The target is PTS sugar transporter subunit IIA from the PVC group.

Target sequence: MKIFSYLDERLIFLLDAPSKEEALDTLVSKTISILQLPEGERFHQAILDREKIVSTGIGMGVAIPHAKLNSYSNFFVTLGILNKGVDWNALDNAPVRFVFLIGGPADRQTEYLKILSTLTVALRDEELRKQLISSTSAQEVLKFFEEL

Starting binder sequence: MNKEIQKQLEYYAKKYKETGDLAALFLFWLTLTDYVWDEVKDEEIKKEILKKVKEKFQYLLFN

Co-folded model of the target and the binder:
Amino acid sequence: MKIFSYLDERLIFLLDAPSKEEALDTLVSKTISILQLPEGERFHQAILDREKIVSTGIGMGVAIPHAKLNSYSNFFVTLGILNKGVDWNALDNAPVRFVFLIGGPADRQTEYLKILSTLTVALRDEELRKQLISSTSAQEVLKFFEEL
Amino acid sequence: MNKEIQKQLEYYAKKYKETGDLAALFLFWLTLTDYVWDEVKDEEIKKEILKKVKEKFQYLLFN
Repeated sequence: MKIFSYLDERLIFLLDAPSKEEALDTLVSKTISILQLPEGERFHQAILDREKIVSTGIGMGVAIPHAKLNSYSNFFVTLGILNKGVDWNALDNAPVRFVFLIGGPADRQTEYLKILSTLTVALRDEELRKQLISSTSAQEVLKFFEEL
Repeated sequence: MNKEIQKQLEYYAKKYKETGDLAALFLFWLTLTDYVWDEVKDEEIKKEILKKVKEKFQYLLFN
């Protein structure tokens, strides 16, 4: 399945955040509110707990904060594009510009791994990353993923 | 180890070894750290393993 099918225009944000913690809090809070997520506080804490021990900053300016809860039925992806690089303690020590917040069920590991691989392969493309940084609206961002 | 996860880790390792594809390295890293996060129950052992795994992957990335 294409990553475009997991994206939602309401869950794409162009942010100016001074820190990892503020970026995460903003993206998680907006996701909980827009999707009306059950157990929102538990989801929020799970994101922070996973990120605290080992950063999900995987390289190339990308972080993939995530949490899986048994009460969730479907995967969802929130995209934050950060106006300035933010320190995320990433594997390659580069600042993060692209945050893919992922939530969903705890018992669908194959689908989770496919979302991760599709995102990582897509973001290997430097031209896509340039297009995302130059974007001025969620609608413009969504179009670039639709064309994948 | 879950067989699905083991299969994915083996795939990513092979792809990185054969092609040098950094995306495969990053996917291996994330998949492995998620596995440790989910399966290791002792918090101090979990932290120690994840620290060592990060150090090894940073070495591979920069050398």

All structures and binding outcomes described here are computed predictions rather than measurements.

The first candidate combines E4P in helix 1, where Glu4 hydrogen-bonds to target Thr110, with W29Y in helix 2, where Trp29 lies against target Val54 and Leu91. It ranks far higher and becomes the current lead. Pro4 loses the hydrogen bond and Tyr29 keeps only Leu91, but binder Leu30 and Lys54 gain target contacts, suggesting a better overall fit.

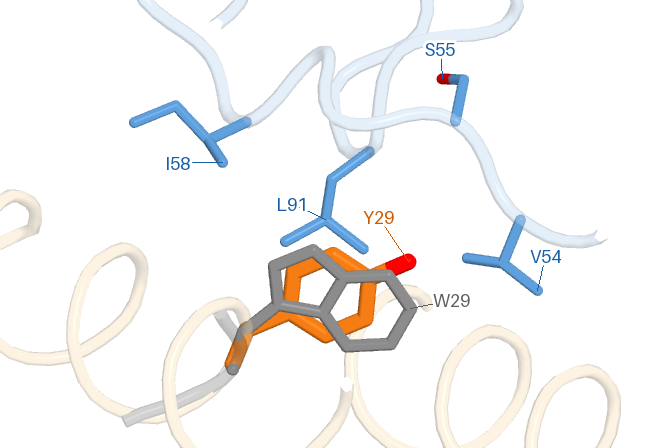
W29Y (old side chain gray, new orange) beside target Val54, Ser55, Ile58 and Leu91 (blue). Dashes in these pictures mark polar contacts in a single prediction; the text follows the consensus of the predictions, so the two can differ.

F26M and W37Y alter helix 2, where Phe26 covers target Ile58, Gly59, Met60 and Leu91, and Trp37 meets target Asp49, Arg50 and Ile53. The pair is predicted to boost binding and is carried forward. Both smaller residues keep these partners, apart from Leu91, so the extra bulk may be unnecessary.

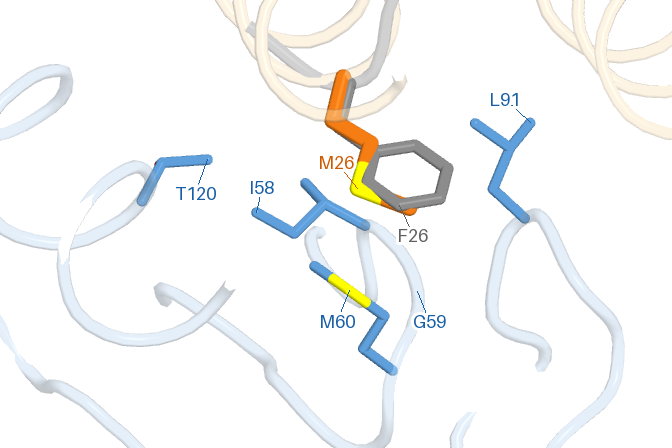
F26M near target Ile58, Gly59, Met60 and Leu91.

D34T replaces a helix 2 aspartate that forms a salt bridge with target Arg50 and hydrogen bonds with His66 and Tyr112. Alongside come Y37H and, in helix 3, L50F, both at residues touching target Ile53. This candidate ranks far lower. Thr34 retains only His66 and His37 only Arg50, making lost charge pairing and packing plausible causes.

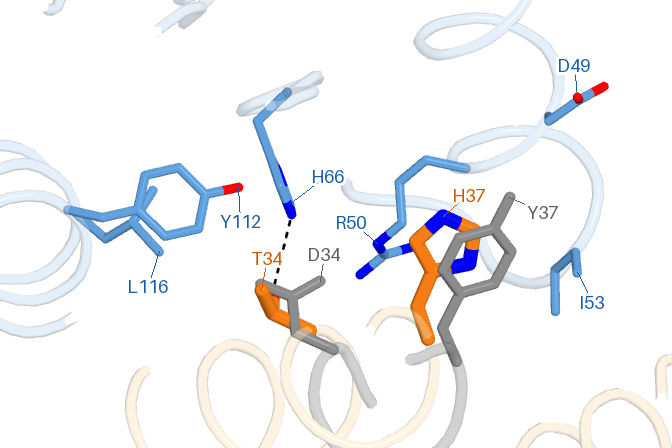
D34T and Y37H with target Arg50, Ile53, His66 and Tyr112.

Leu30 in helix 2 nestles among target Ile58, Ile64 and Leu116, while Leu61 in helix 3 contacts target Leu91 and Asp92. Together, L30Y and L61E are predicted to destabilize the complex greatly. Tyr30 adds a hydrogen bond to the target's Thr56 backbone but may crowd the site, and charged Glu61 only grazes Leu91.

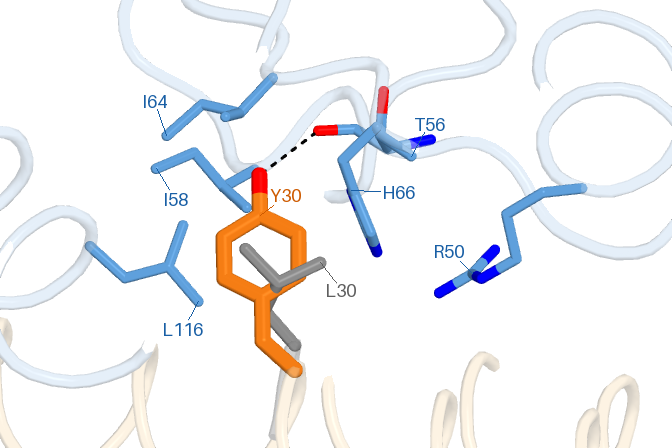
L30Y among target Thr56, Ile58, Ile64 and Leu116.

In helix 3, L50Y changes a leucine resting on target Ile53 and Val54, and F62M a phenylalanine against target Asp92. Predicted binding diminishes sharply. Both replacements keep those partners, but binder Lys47 loses target Ile53 and binder Leu30 loses target Ile64, perhaps because bulky Tyr50 shifts the helices.

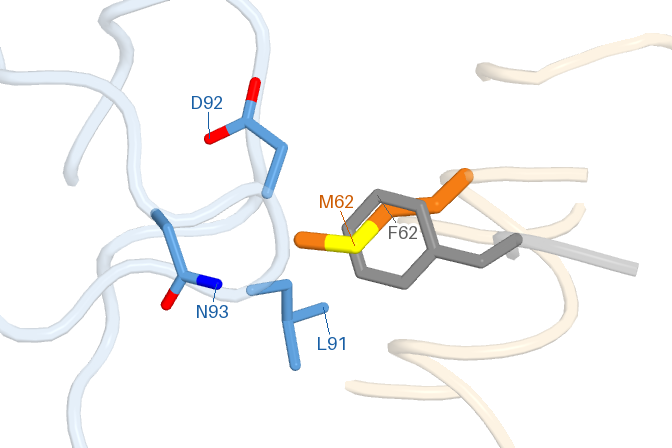
F62M beside target Leu91, Asp92 and Asn93.

L30S shortens the leucine among target Ile58, Ile64 and Leu116, while D38K reverses a helix 2 charge that only brushes target Lys68. The candidate ranks far below the current lead. No reliable bound arrangement emerges, so contacts cannot be assigned, though serine presumably suits this hydrophobic site poorly.

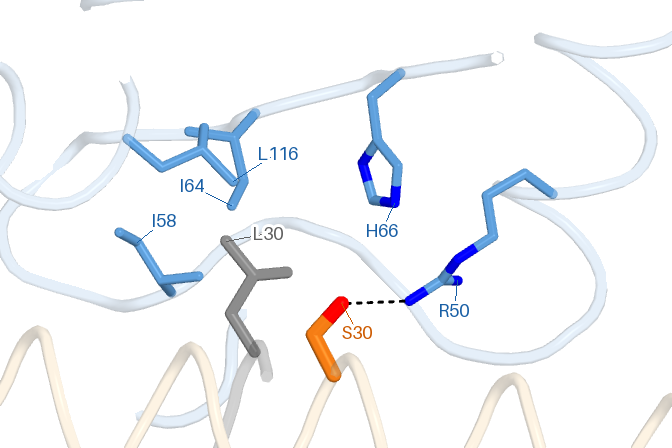
L30S with target Ile58, Ile64 and Leu116.

The next candidate carries A23S, Y29K and K54Y. Ala23 in helix 2 skims target Thr120 and Arg124, Tyr29 touches target Leu91, and Lys54 in helix 3 hydrogen-bonds to target Asn89. The mutations are predicted to destabilize the complex severely. Ser23 meets Arg124 and Lys29 keeps Leu91, but Tyr54 has no lasting partner, so losing Asn89 may contribute.

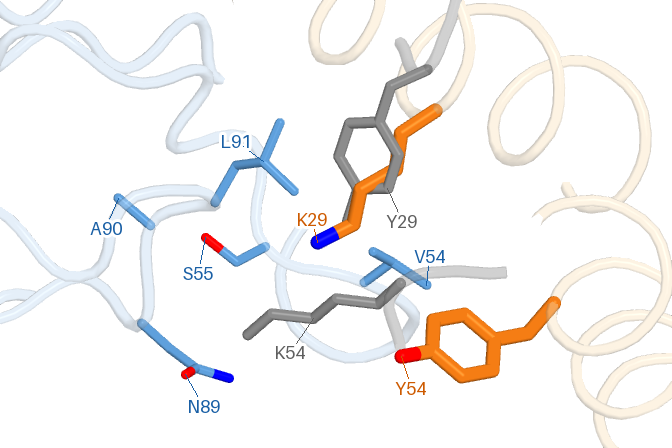
Y29K and K54Y near target Val54, Asn89 and Leu91.

D34Q and K54V neutralize the binder's partners for target Arg50 and Asn89, respectively. The result ranks much lower. Gln34 hydrogen-bonds to target Arg50 and His66 but cannot form a salt bridge, and Val54 offers Asn89 no polar group. Either loss could be responsible.

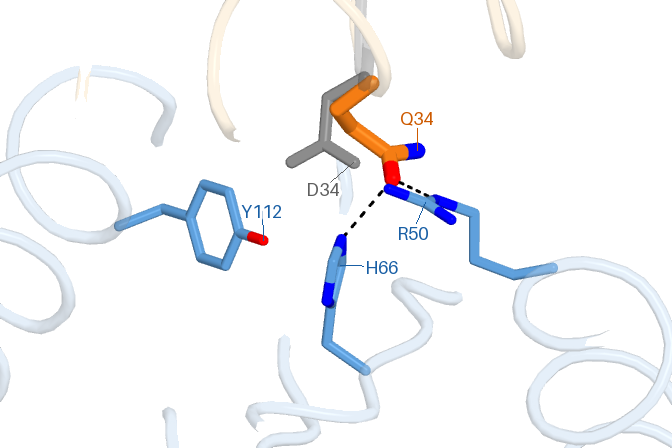
D34Q facing target Arg50, His66 and Tyr112.

Y12M, L27S and K54D span all three helices. Tyr12 lightly touches target Leu113 and Ser117, Leu27 lies on target Leu116, Ser117 and Thr120, and Lys54 holds target Asn89. Binding is predicted to diminish greatly. Met12 disengages, Ser27 trades packing for a Thr120 hydrogen bond, and Asp54 contacts target Val54 without Asn89, probably poor exchanges overall.

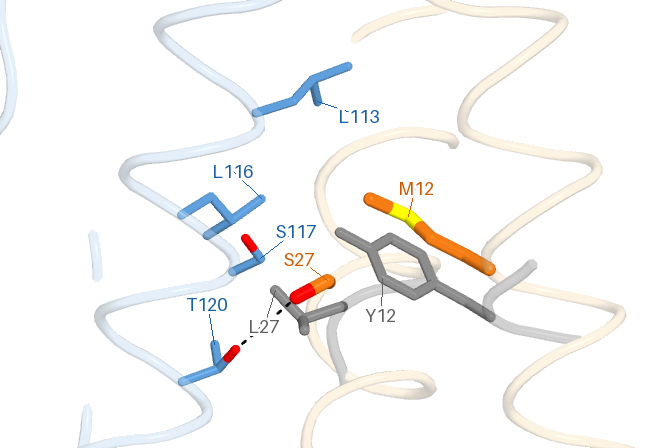
L27S and Y12M along target Leu113, Leu116, Ser117 and Thr120.

L27H changes the same leucine, and F62L the ring against target Asp92. The ranking is essentially unchanged, and the current lead stays. His27 keeps target Leu116 and Ser117 and hydrogen-bonds to the Leu113 backbone, while Leu62 still meets Asp92. Preserved packing may explain the tolerance.

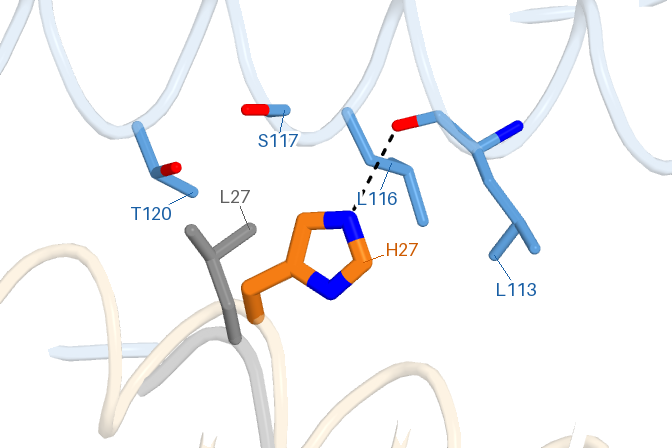
L27H beside target Leu113, Leu116, Ser117 and Thr120.

With L50M and K54E, the residues facing target Ile53 and Asn89 change together. This candidate ranks lower. Met50 keeps the leucine's contacts, whereas Glu54 loses Asn89, and binder Gln58 loses its hydrogen bond to the target's Leu91 backbone. Every Lys54 replacement shares these losses, suggesting that lysine secures this target loop.

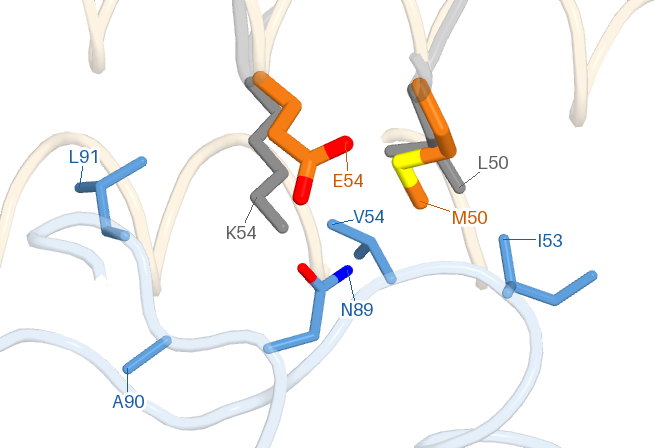
K54E and L50M with target Ile53, Val54, Asn89 and Leu91.

Y29M replaces the ring on target Leu91, and K46T a helix 3 lysine on target Ile53. They are predicted to destabilize the complex substantially. Thr46 retains its contact, but Met29 finds no stable partner and binder Leu30 loses target Ile58. The ring may help position neighboring side chains.

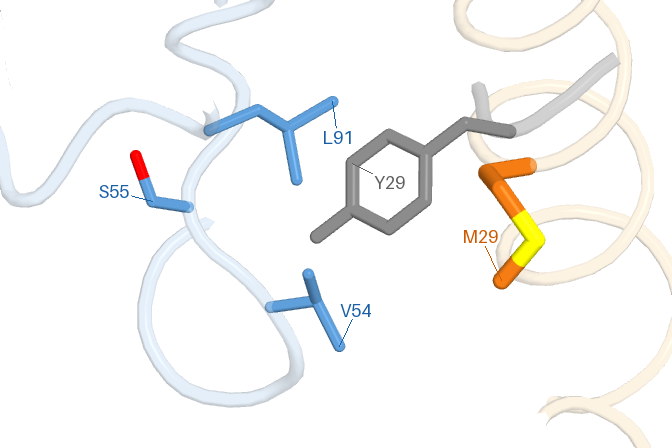
Y29M near target Val54, Ser55 and Leu91.

D34E lengthens the acid paired with target Arg50, while F57E replaces a helix 3 ring on target Leu91. The pair ranks far lower. Glu34 preserves the salt bridge and hydrogen bonds, but Glu57 scarcely reaches Leu91. Placing charge beside that leucine is a likely cost, although the longer Glu34 could also displace the binder.

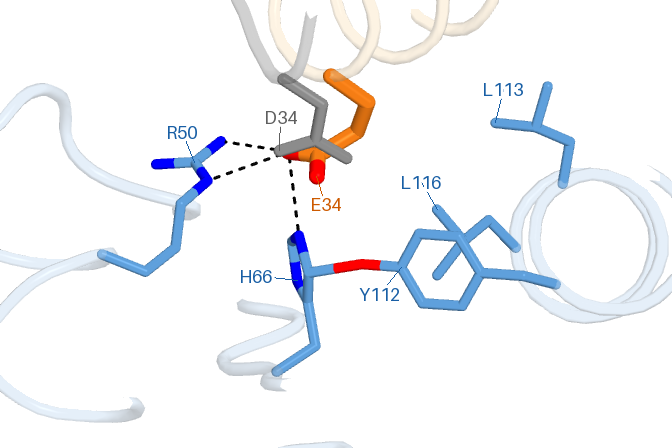
D34E with target Arg50, His66 and Tyr112.

I5T alters a helix 1 contact with target Gln109, while K47I and L50A alter helix 3 contacts with target Ile53. Predicted to stabilize the complex, the three mutations enter the current lead. Thr5 hydrogen-bonds to Gln109, and Ile47 and Ala50 keep their predecessors' partners. Binder Tyr29 now reaches target Val54 and hydrogen-bonds to the Ser55 backbone, possibly because alanine leaves more room.

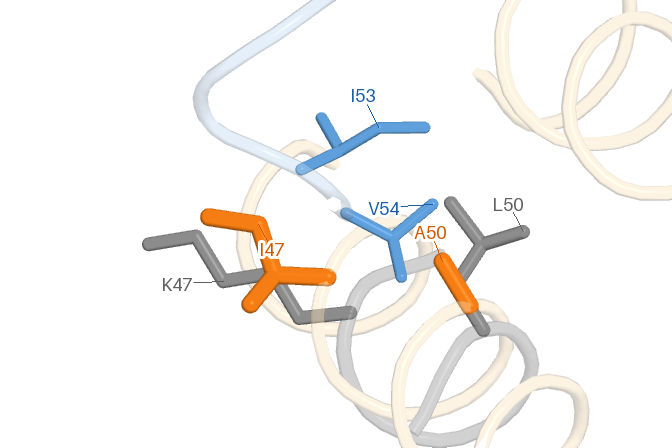
L50A and K47I against target Ile53 and Val54.

Y16F changes a helix 1 residue with no persistent target contact, and F57H the ring on target Leu91. The candidate ranks about level with the current lead and is not retained. Phe16 remains uninvolved and His57 keeps Leu91, suggesting that another ring can serve here.

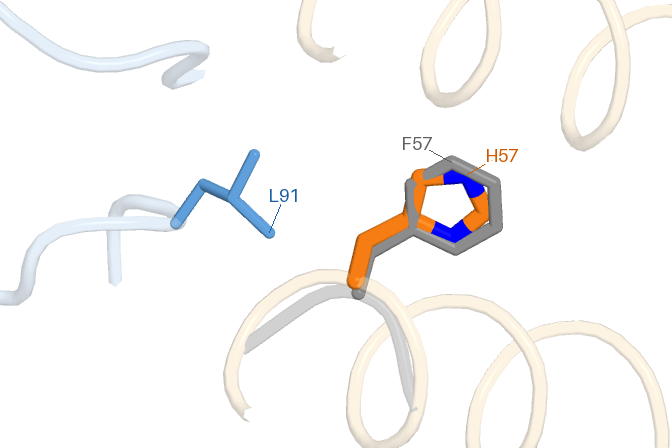
F57H beside target Leu91.

D21M replaces a loop aspartate salt-bridged to target Arg124, and Y29R the tyrosine engaging target Val54, Ser55 and Leu91. Predicted binding diminishes steeply. The binder cannot be placed with confidence, leaving lost charge pairing and lost aromatic packing as tentative explanations.

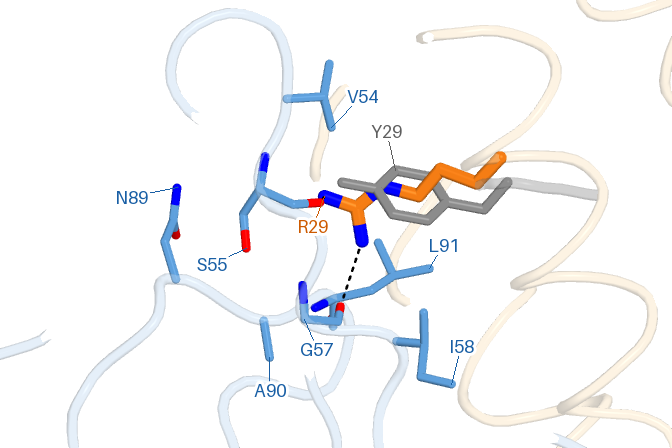
Y29R with target Val54, Ser55 and Leu91.

D34N and Y37K change the aspartate paired with target Arg50 and the tyrosine across target Asp49, Arg50 and Ile53. This candidate ranks far lower. Asn34 hydrogen-bonds to target Arg50 and His66 but loses the salt bridge and Tyr112. Lys37 loses Asp49 and may repel Arg50.

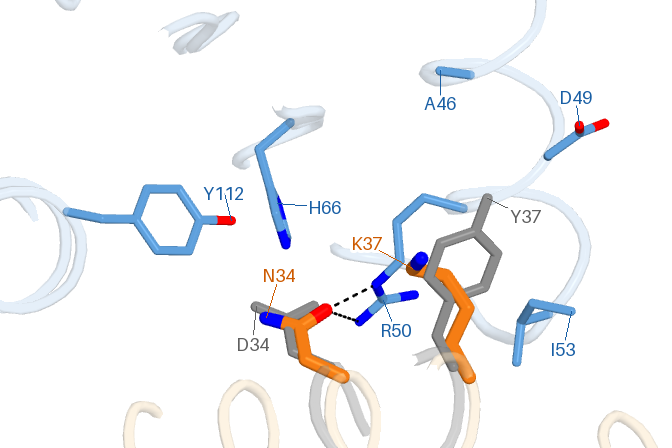
D34N and Y37K near target Asp49, Arg50, His66 and Tyr112.

The best design carries E4P, I5T, F26M, W29Y, W37Y, K47I and L50A, and ranks far higher than the start, with a confidently predicted interface.

Final binder sequence: MNKPTQKQLEYYAKKYKETGDLAALMLFYLTLTDYVYDEVKDEEIKIEIAKKVKEKFQYLLFN

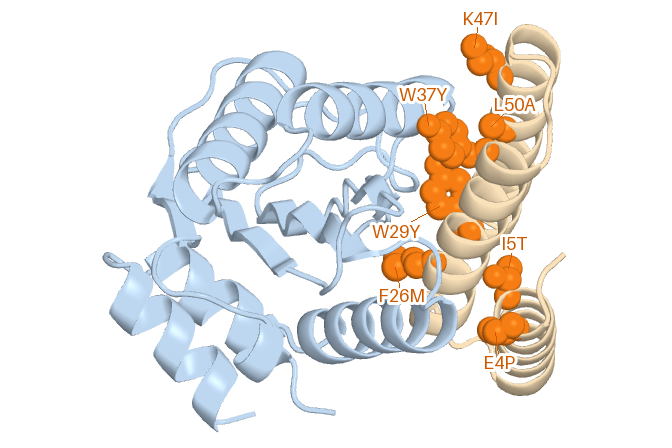
The final complex, with the target pale blue, the binder pale orange and mutated side chains as orange spheres.

Because mutations always come in groups, individual preferences remain inferences. On binder helix 2, the predictions favor Asp34 against target Arg50, His66 and Tyr112, and a medium-sized hydrophobic residue, Leu30, among target Ile58, Ile64 and Leu116. Tyrosines at 29 and 37 cover target Leu91 and Ile53, while Met26 and Leu27 extend the binder's packing. On helix 3, they favor a small residue at 50, Lys54 for hydrogen bonds to target Asn89, and a ring at 57 with leucine at 61 around target Leu91.

Histidine appears tolerated at binder positions 27 and 57. The predictions disfavor candidates that neutralize position 34, enlarge 50, replace Lys54, remove the ring at 29, put serine or tyrosine at 30, or bring glutamate against target Leu91.